The target is the flagellar protein FliT from Clostridium, possibly a single domain of it: MNELLKEYKDTSLSMVEKVKREEDISSFLKKRDSIINEINSLDIDKQIICDEIKALNIIEIEDELEKLIKNNMLNVKKEIKKIKQSREAYKRYADFNGNALIFSTKR

The starting binder is a 122-residue nanobody: QWQLVESGGGLVQAGGSLRLSCTASGFFLMLLNVGWYRQTAGNEREWVAAISTSGRTDYADSVKGRFTISRDNAKNTVYLQMNSLKPEDTAVYYCAATTSPLGRGVGGNTYWGQGTPVTVSS

The predicted pose of the binder on its target:
Amino acid sequence: MNELLKEYKDTSLSMVEKVKREEDISSFLKKRDSIINEINSLDIDKQIICDEIKALNIIEIEDELEKLIKNNMLNVKKEIKKIKQSREAYKRYADFNGNALIFSTKR
Amino acid sequence: QWQLVESGGGLVQAGGSLRLSCTASGFFLMLLNVGWYRQTAGNEREWVAAISTSGRTDYADSVKGRFTISRDNAKNTVYLQMNSLKPEDTAVYYCAATTSPLGRGVGGNTYWGQGTPVTVSS
């Protein structure tokens, strides 16, 4: 059980670093899922599991990971919105002029 | 054997309140993000609210200010307090638990409950 929770912590710390670099974390998510399934299969007092999770500061790492992922998702939404706004401006310019638009796509 | 069981649904008049509960058995909610979803006939499930492992909450715009999600890890339970209910809130409500850090089933495994029906009459 302690080895499983230490592995969960180490995996989560690796995910934090990957998210900071905007890198893929899907393999780490799968690894965390496997560890959770192993923990749930153990016949261990839940209070012991809860106390060890707290002692390892796993909840604090989860909080940091959530913040980083939410910020990355917000940045992606901003980029999509910029692309949509550029397409709408380009379309309105094209409709106004009625011609091929390669000259109107530069700002 | 694992289960997520929703309870607390029912019939209520508009303006009323209900408290939904989602209790896990056979597995441990403390490391999971939990969300509430709702579904009307012929439509896809709609996300309603989520609570993270660290207790951060988020809400759909349609319920913000009226619904409150909370967790009690000692009872292995998550709650949805629904106030100022509207006929538009009528749906089958599902809880879901996930290892995804976003709490909406993006990546990771998701465990679904069976649902509890909520009817809000005008």

The site lies along FliT's helices. The nanobody's CDR1 loop rests on a largely hydrophobic patch around target I49 and I53, CDR2 meets the acidic target residues D63 and E66, and CDR3 reaches from target D33 across to I69. Numbering is sequential along each chain and follows no antibody scheme. All structures and binding outcomes here are computed, and none is measured. Each mutant is built on the template, meaning the best design so far, and compared with it.

In which direction does S54Y push predicted binding? Downward. In CDR2, the binder's S54 lies against target D63 and hydrogen-bonds to it. Tyrosine still touches D63 and reaches target I59, but the hydrogen bond goes. The pose shifts, and binder R56 loses its salt bridge to target D63. The ring may be too bulky for this polar spot.

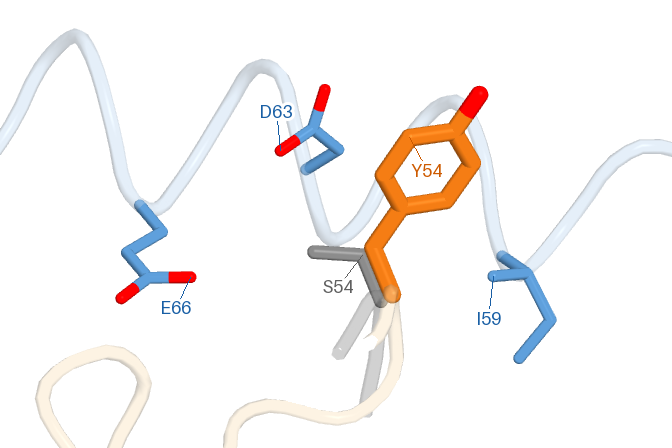
S54Y is shown with target I59, D63 and E66, with the old side chain gray, the new one orange and target residues blue. Throughout, dashed lines are the polar contacts of just the one model drawn; some don't hold up in repeat predictions, and the text doesn't count them.

Is the S54I mutant predicted to be a poorer binder of FliT than the template? Yes, a poorer binder. Isoleucine also contacts target I59 and D63, but it has no hydroxyl to offer the aspartate. The added hydrophobic contact apparently cannot replace serine's compact polar fit.

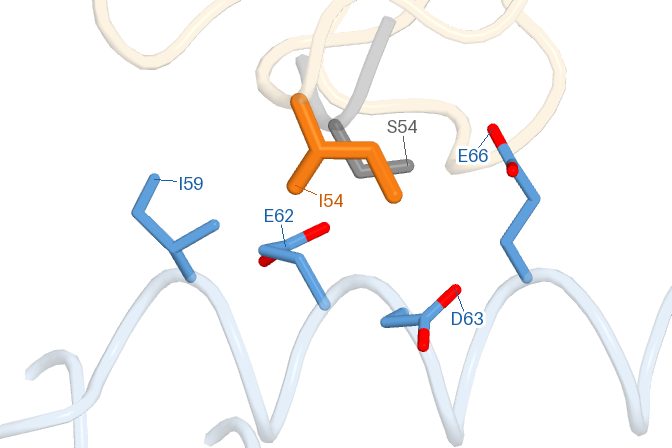
S54I is shown with target I59, E62, D63 and E66.

Is combining L31G with S54R expected to improve binding, or is it a liability? It's a severe liability. In the template, binder L31 sits against target Y8 and I53, while binder S54 bonds to target D63. The mutant cannot be placed reliably on FliT, so there are no new contacts to read. Glycine may remove a hydrophobic anchor, but this pair alone cannot apportion the blame.

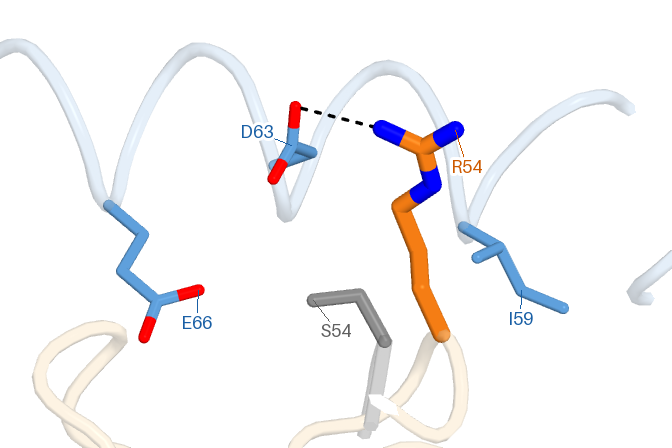
The S54R mutation is shown with target I59, D63 and E66.

In which direction does L32R push modelled binding? Nowhere; it stays about where it was. The binder's L32 in CDR1 only grazes target I36. Arginine lies against that residue, forms a salt bridge with target D33 and hydrogen-bonds to target N37. Meanwhile binder S54 loses its hydrogen bond to target D63, so gains and losses may cancel.

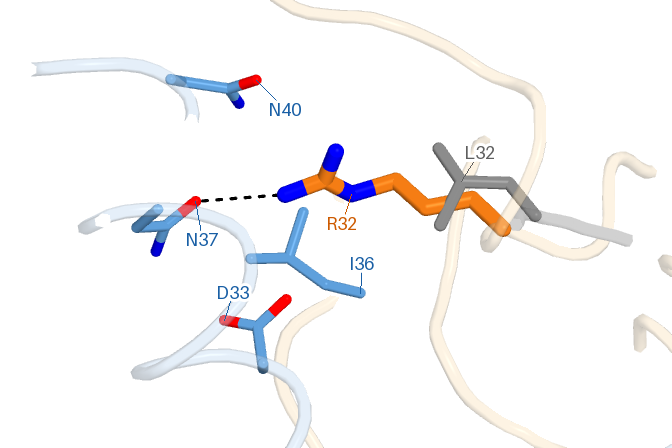
L32R is shown with target D33, I36, N37 and N40.

Is the T99I mutant a poorer binder than the template in the prediction? No, an equivalent binder. In CDR3, binder T99 hydrogen-bonds to target D33 and makes a backbone hydrogen bond with target R32. Isoleucine loses both but keeps the packing against target D33 and I36. Binder Y111 also loses its bond to target N37. These bonds seem dispensable in this template.

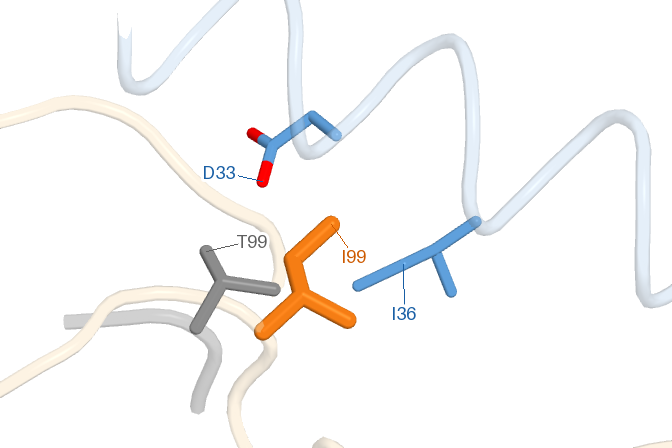
T99I is shown with target D33 and I36.

Does P101W improve computed binding, or is it a liability? Neither; it's neutral. The binder's P101 nestles among target L29, L65 and I69. Tryptophan lies against target E66 instead, the pose moves, and binder L102 leaves target I69. The contacts do not explain why giving up this hydrophobic packing costs so little.

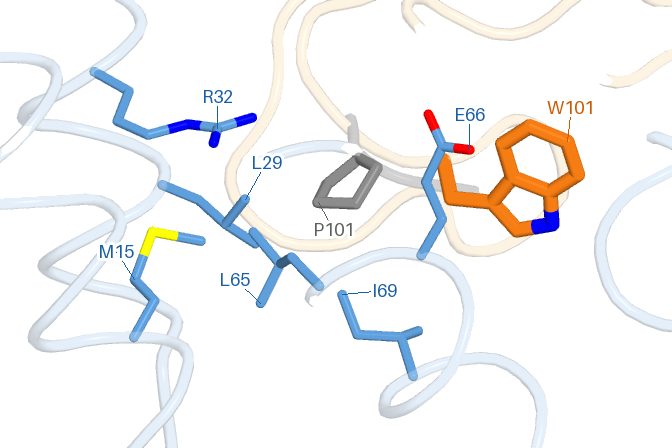
P101W is shown with target M15, L29, R32, L65, E66 and I69.

In which direction does N109K push predicted binding? Nowhere; it stays put. Binder N109 in CDR3 rests on target D33, whereas lysine only brushes it. Despite their opposite charges, no salt bridge forms, perhaps because the long, flexible lysine is poorly placed for one.

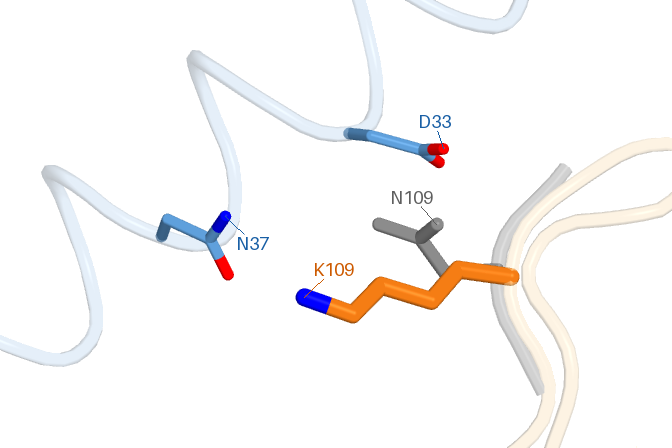
N109K is shown with target D33 and N37.

Is the mutant with S54R alone expected to be a poorer binder than the template? Yes, a poorer binder. Arginine replaces serine's hydrogen bond to target D63 with a salt bridge and also touches target I59. Elsewhere, binder R56, P101 and Y111 lose contacts with target E66, L29 and N37, respectively. Aromatic, aliphatic and charged replacements all fare worse here, which suggests that serine's small size matters. The starting design is still the template.

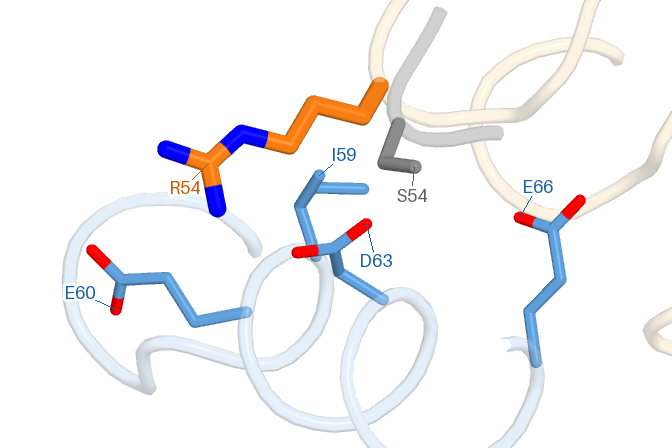
S54R is shown with target I59, E60, D63 and E66.

Does T53V improve predicted binding, or is it a liability? It improves binding greatly, and this mutant becomes the template. Binder T53 in CDR2 only skims target I59 and E62. Valine has nearly the same shape, with a methyl in place of the hydroxyl, and it settles against target E62. In the shifted pose, binder V53 and S54 both gain backbone hydrogen bonds with target E66, and binder G108 gains one with target D33, though binder R56 stops packing against target E66. The nonpolar side chain probably lets the loop seat better.

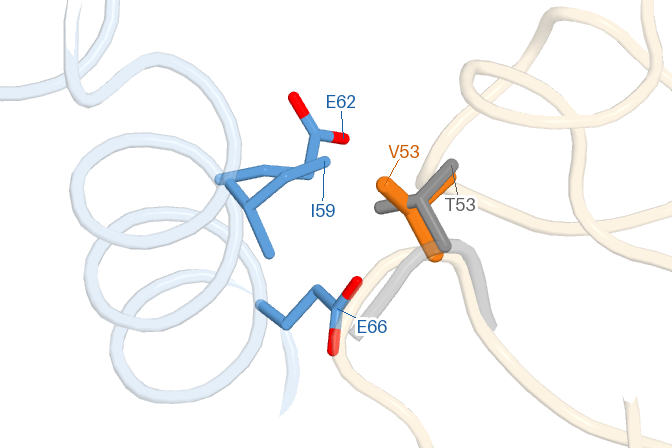
T53V is shown with target I59, E62 and E66.

In which direction does N33T push computed binding? Upward, and the mutation joins the template. The binder's N33 in CDR1 hardly reaches target E66, whereas threonine meets target F103, in a loop near the end of FliT. Its methyl group plausibly suits that aromatic ring better than an amide does. Binder L102 also gains contact with target E66, while binder R56 stops packing against target K67.

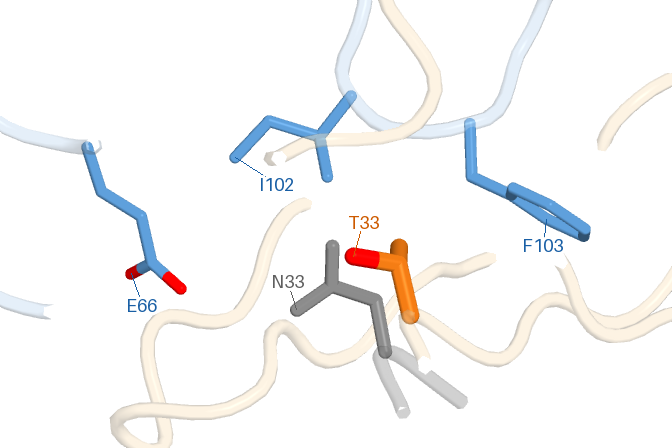
N33T is shown with target E66, I102 and F103.

Is the mutant carrying T99S and G107I predicted to be a poorer binder than the template? No, it is a better binder, and both mutations are carried forward. Serine keeps threonine's hydrogen bond to target D33 but no longer presses on target I36. Binder position 107 trades a faint touch on target D33 for one on target L29. Nearby, binder V106 gains packing against target S26 and L29, and binder N109 bonds to target N37, although binder F27, F28 and P101 each give up some contact. The benefit may come from CDR3 resettling, but this pair alone cannot show which mutation is responsible.

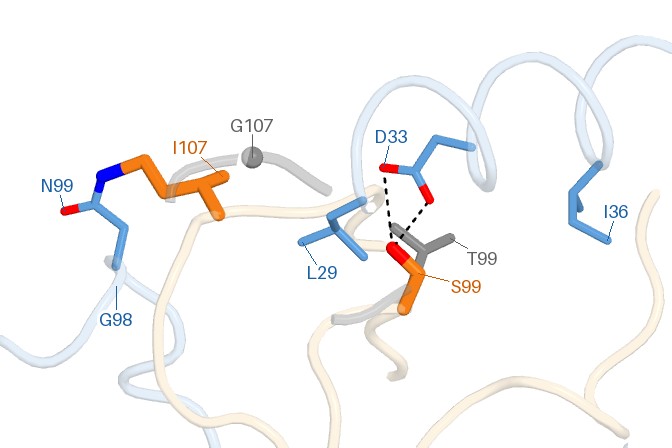
T99S and G107I are shown with target L29, D33, I36, G98 and N99.

Does pairing M30P with V53S improve modelled binding, or is it a liability? It's a major liability. Binder M30 spans target C50, I53, K54 and I59, and proline retains only C50 of these. Serine at binder position 53 hydrogen-bonds to target E66 but lacks valine's packing against target E62. The pose shifts, and binder S54 loses its bond to target D63. Both mutations remove nonpolar contact, so either or both could account for the drop.

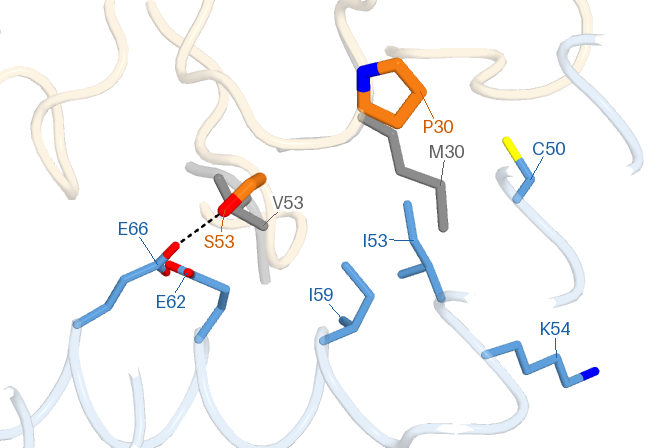
M30P and V53S are shown with target C50, I53, K54, I59, E62 and E66.

In which direction do S99A and S100L together push predicted binding? Steeply downward. Alanine gives up serine's hydrogen bond to target D33 and makes a backbone bond with target R32. Leucine lies against target L29, which binder S100 only grazes. The pose changes, and binder R104 and V106 come away from target M73 and S26, respectively. The missing hydroxyl or the added bulk may unsettle CDR3, but their effects cannot be separated.

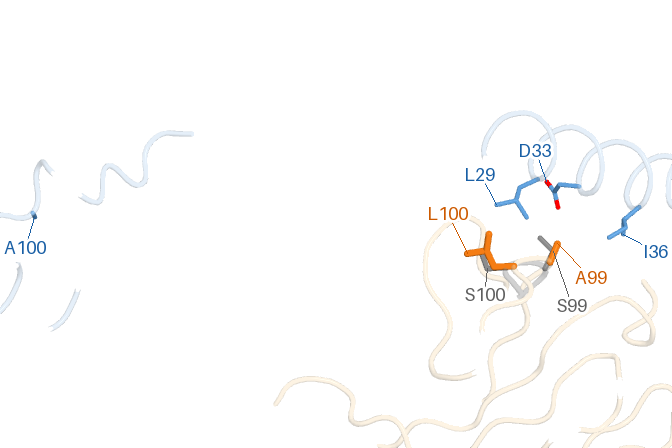
S99A and S100L are shown with target L29, D33, I36 and A100.

Is the S99T mutant expected to be a poorer binder than the template? Yes, a poorer binder. This reversal keeps binder I107, so it shows that serine itself helps in this setting. Threonine preserves the hydrogen bond to target D33 and adds packing against target D33 and I36. However, binder V106 leaves target S26 and L29, and binder N109 loses a backbone bond with target D33. The extra methyl seems to gain local contact at the expense of the rest of the loop.

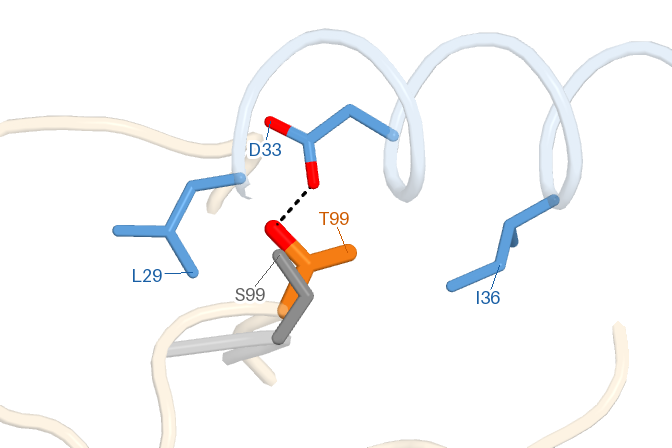
S99T is shown with target L29, D33 and I36.

Does V53L improve computed binding, or is it a liability? It's a liability. Leucine keeps valine's contact with target E62 and adds target I59, but loses the backbone hydrogen bond with target E66. As the pose shifts, binder F28 leaves target I53, and binder M30 leaves target K54 and I59. Being hydrophobic is apparently not enough here, and valine's compact shape seems to matter too.

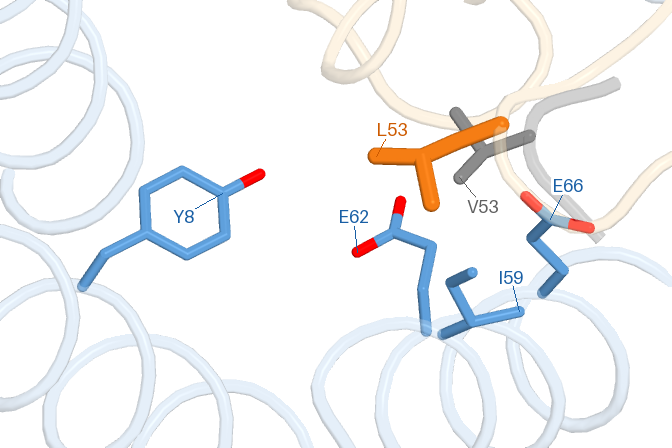
V53L is shown with target Y8, I59, E62 and E66.

In which direction does Y111D push modelled binding? Downward. Binder Y111 in CDR3 only brushes target N37 and N40, and aspartate makes no consistent contact with FliT. Yet the pose moves, with binder R104 leaving target M73 and binder V106 leaving target S26 and L29. Tyrosine's own contacts do not explain the loss, though its ring may help support the loop.

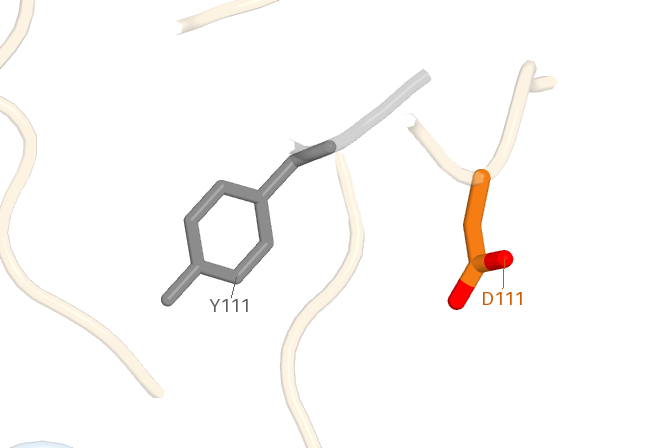
Y111D is shown with the old binder laid onto the new pose and no target residue close enough to draw.

Is the L102G mutant predicted to be a poorer binder than the template? Yes, a poorer binder. Binder L102 lies across target E66, I69 and K70, while glycine scarcely reaches E66. The pose shifts, and binder R104 and V106 lose target M73 and S26, respectively. Leucine probably anchors this stretch of CDR3, whereas glycine removes the side chain and adds flexibility.

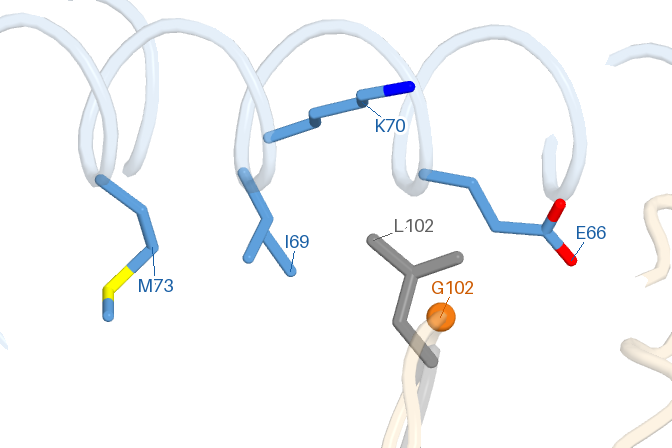
L102G is shown with target E66, I69, K70 and M73.

The best design overall carries N33T, T53V, T99S and G107I. It is predicted to bind far better than the starting nanobody, and its interface is modelled with confidence.

Its sequence is: QWQLVESGGGLVQAGGSLRLSCTASGFFLMLLTVGWYRQTAGNEREWVAAISVSGRTDYADSVKGRFTISRDNAKNTVYLQMNSLKPEDTAVYYCAATSSPLGRGVIGNTYWGQGTPVTVSS

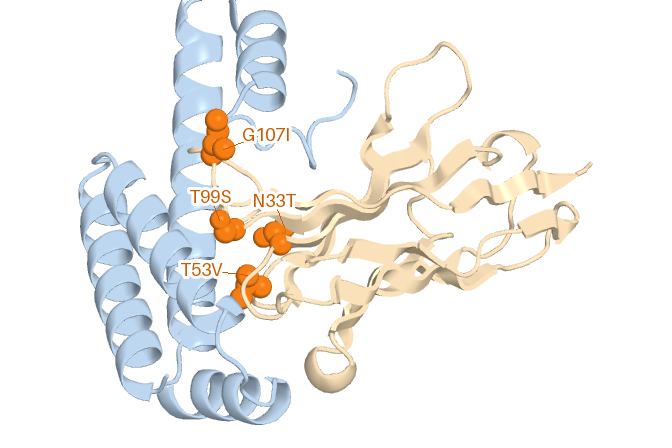
The whole final complex is shown with the target pale blue, the binder pale orange and the side chains that differ from the start as orange spheres.

The predictions favor a binder that covers FliT's hydrophobic patches and meets its acidic residues with compact side chains. In CDR1, F28, M30 and L31 supply large nonpolar groups around target I53, and threonine is preferred to asparagine at binder position 33, beside target F103. Binder T98 and framework Y37 also touch that target loop, though neither is tested by mutation.

In CDR2, the predictions favor valine at position 53 and serine at 54, with binder S52 and R56 completing a polar network around target D63 and E66. In CDR3, they favor serine at 99, facing target D33, and leucine at 102, against target I69. Binder R104 and V106 extend the contact to target M73, S26 and L29, and tyrosine is preferred to aspartate at binder position 111.

The changes to avoid in the binder are larger side chains at 54, leucine at 53, glycine at 102 and a return to threonine at 99, along with the pairs L31G with S54R, M30P with V53S, and S99A with S100L. Adding positive charge near FliT's acidic residues brings no predicted gain at binder positions 32, 54 or 109. The predictions instead favor side chains sized to let each whole loop sit against the target.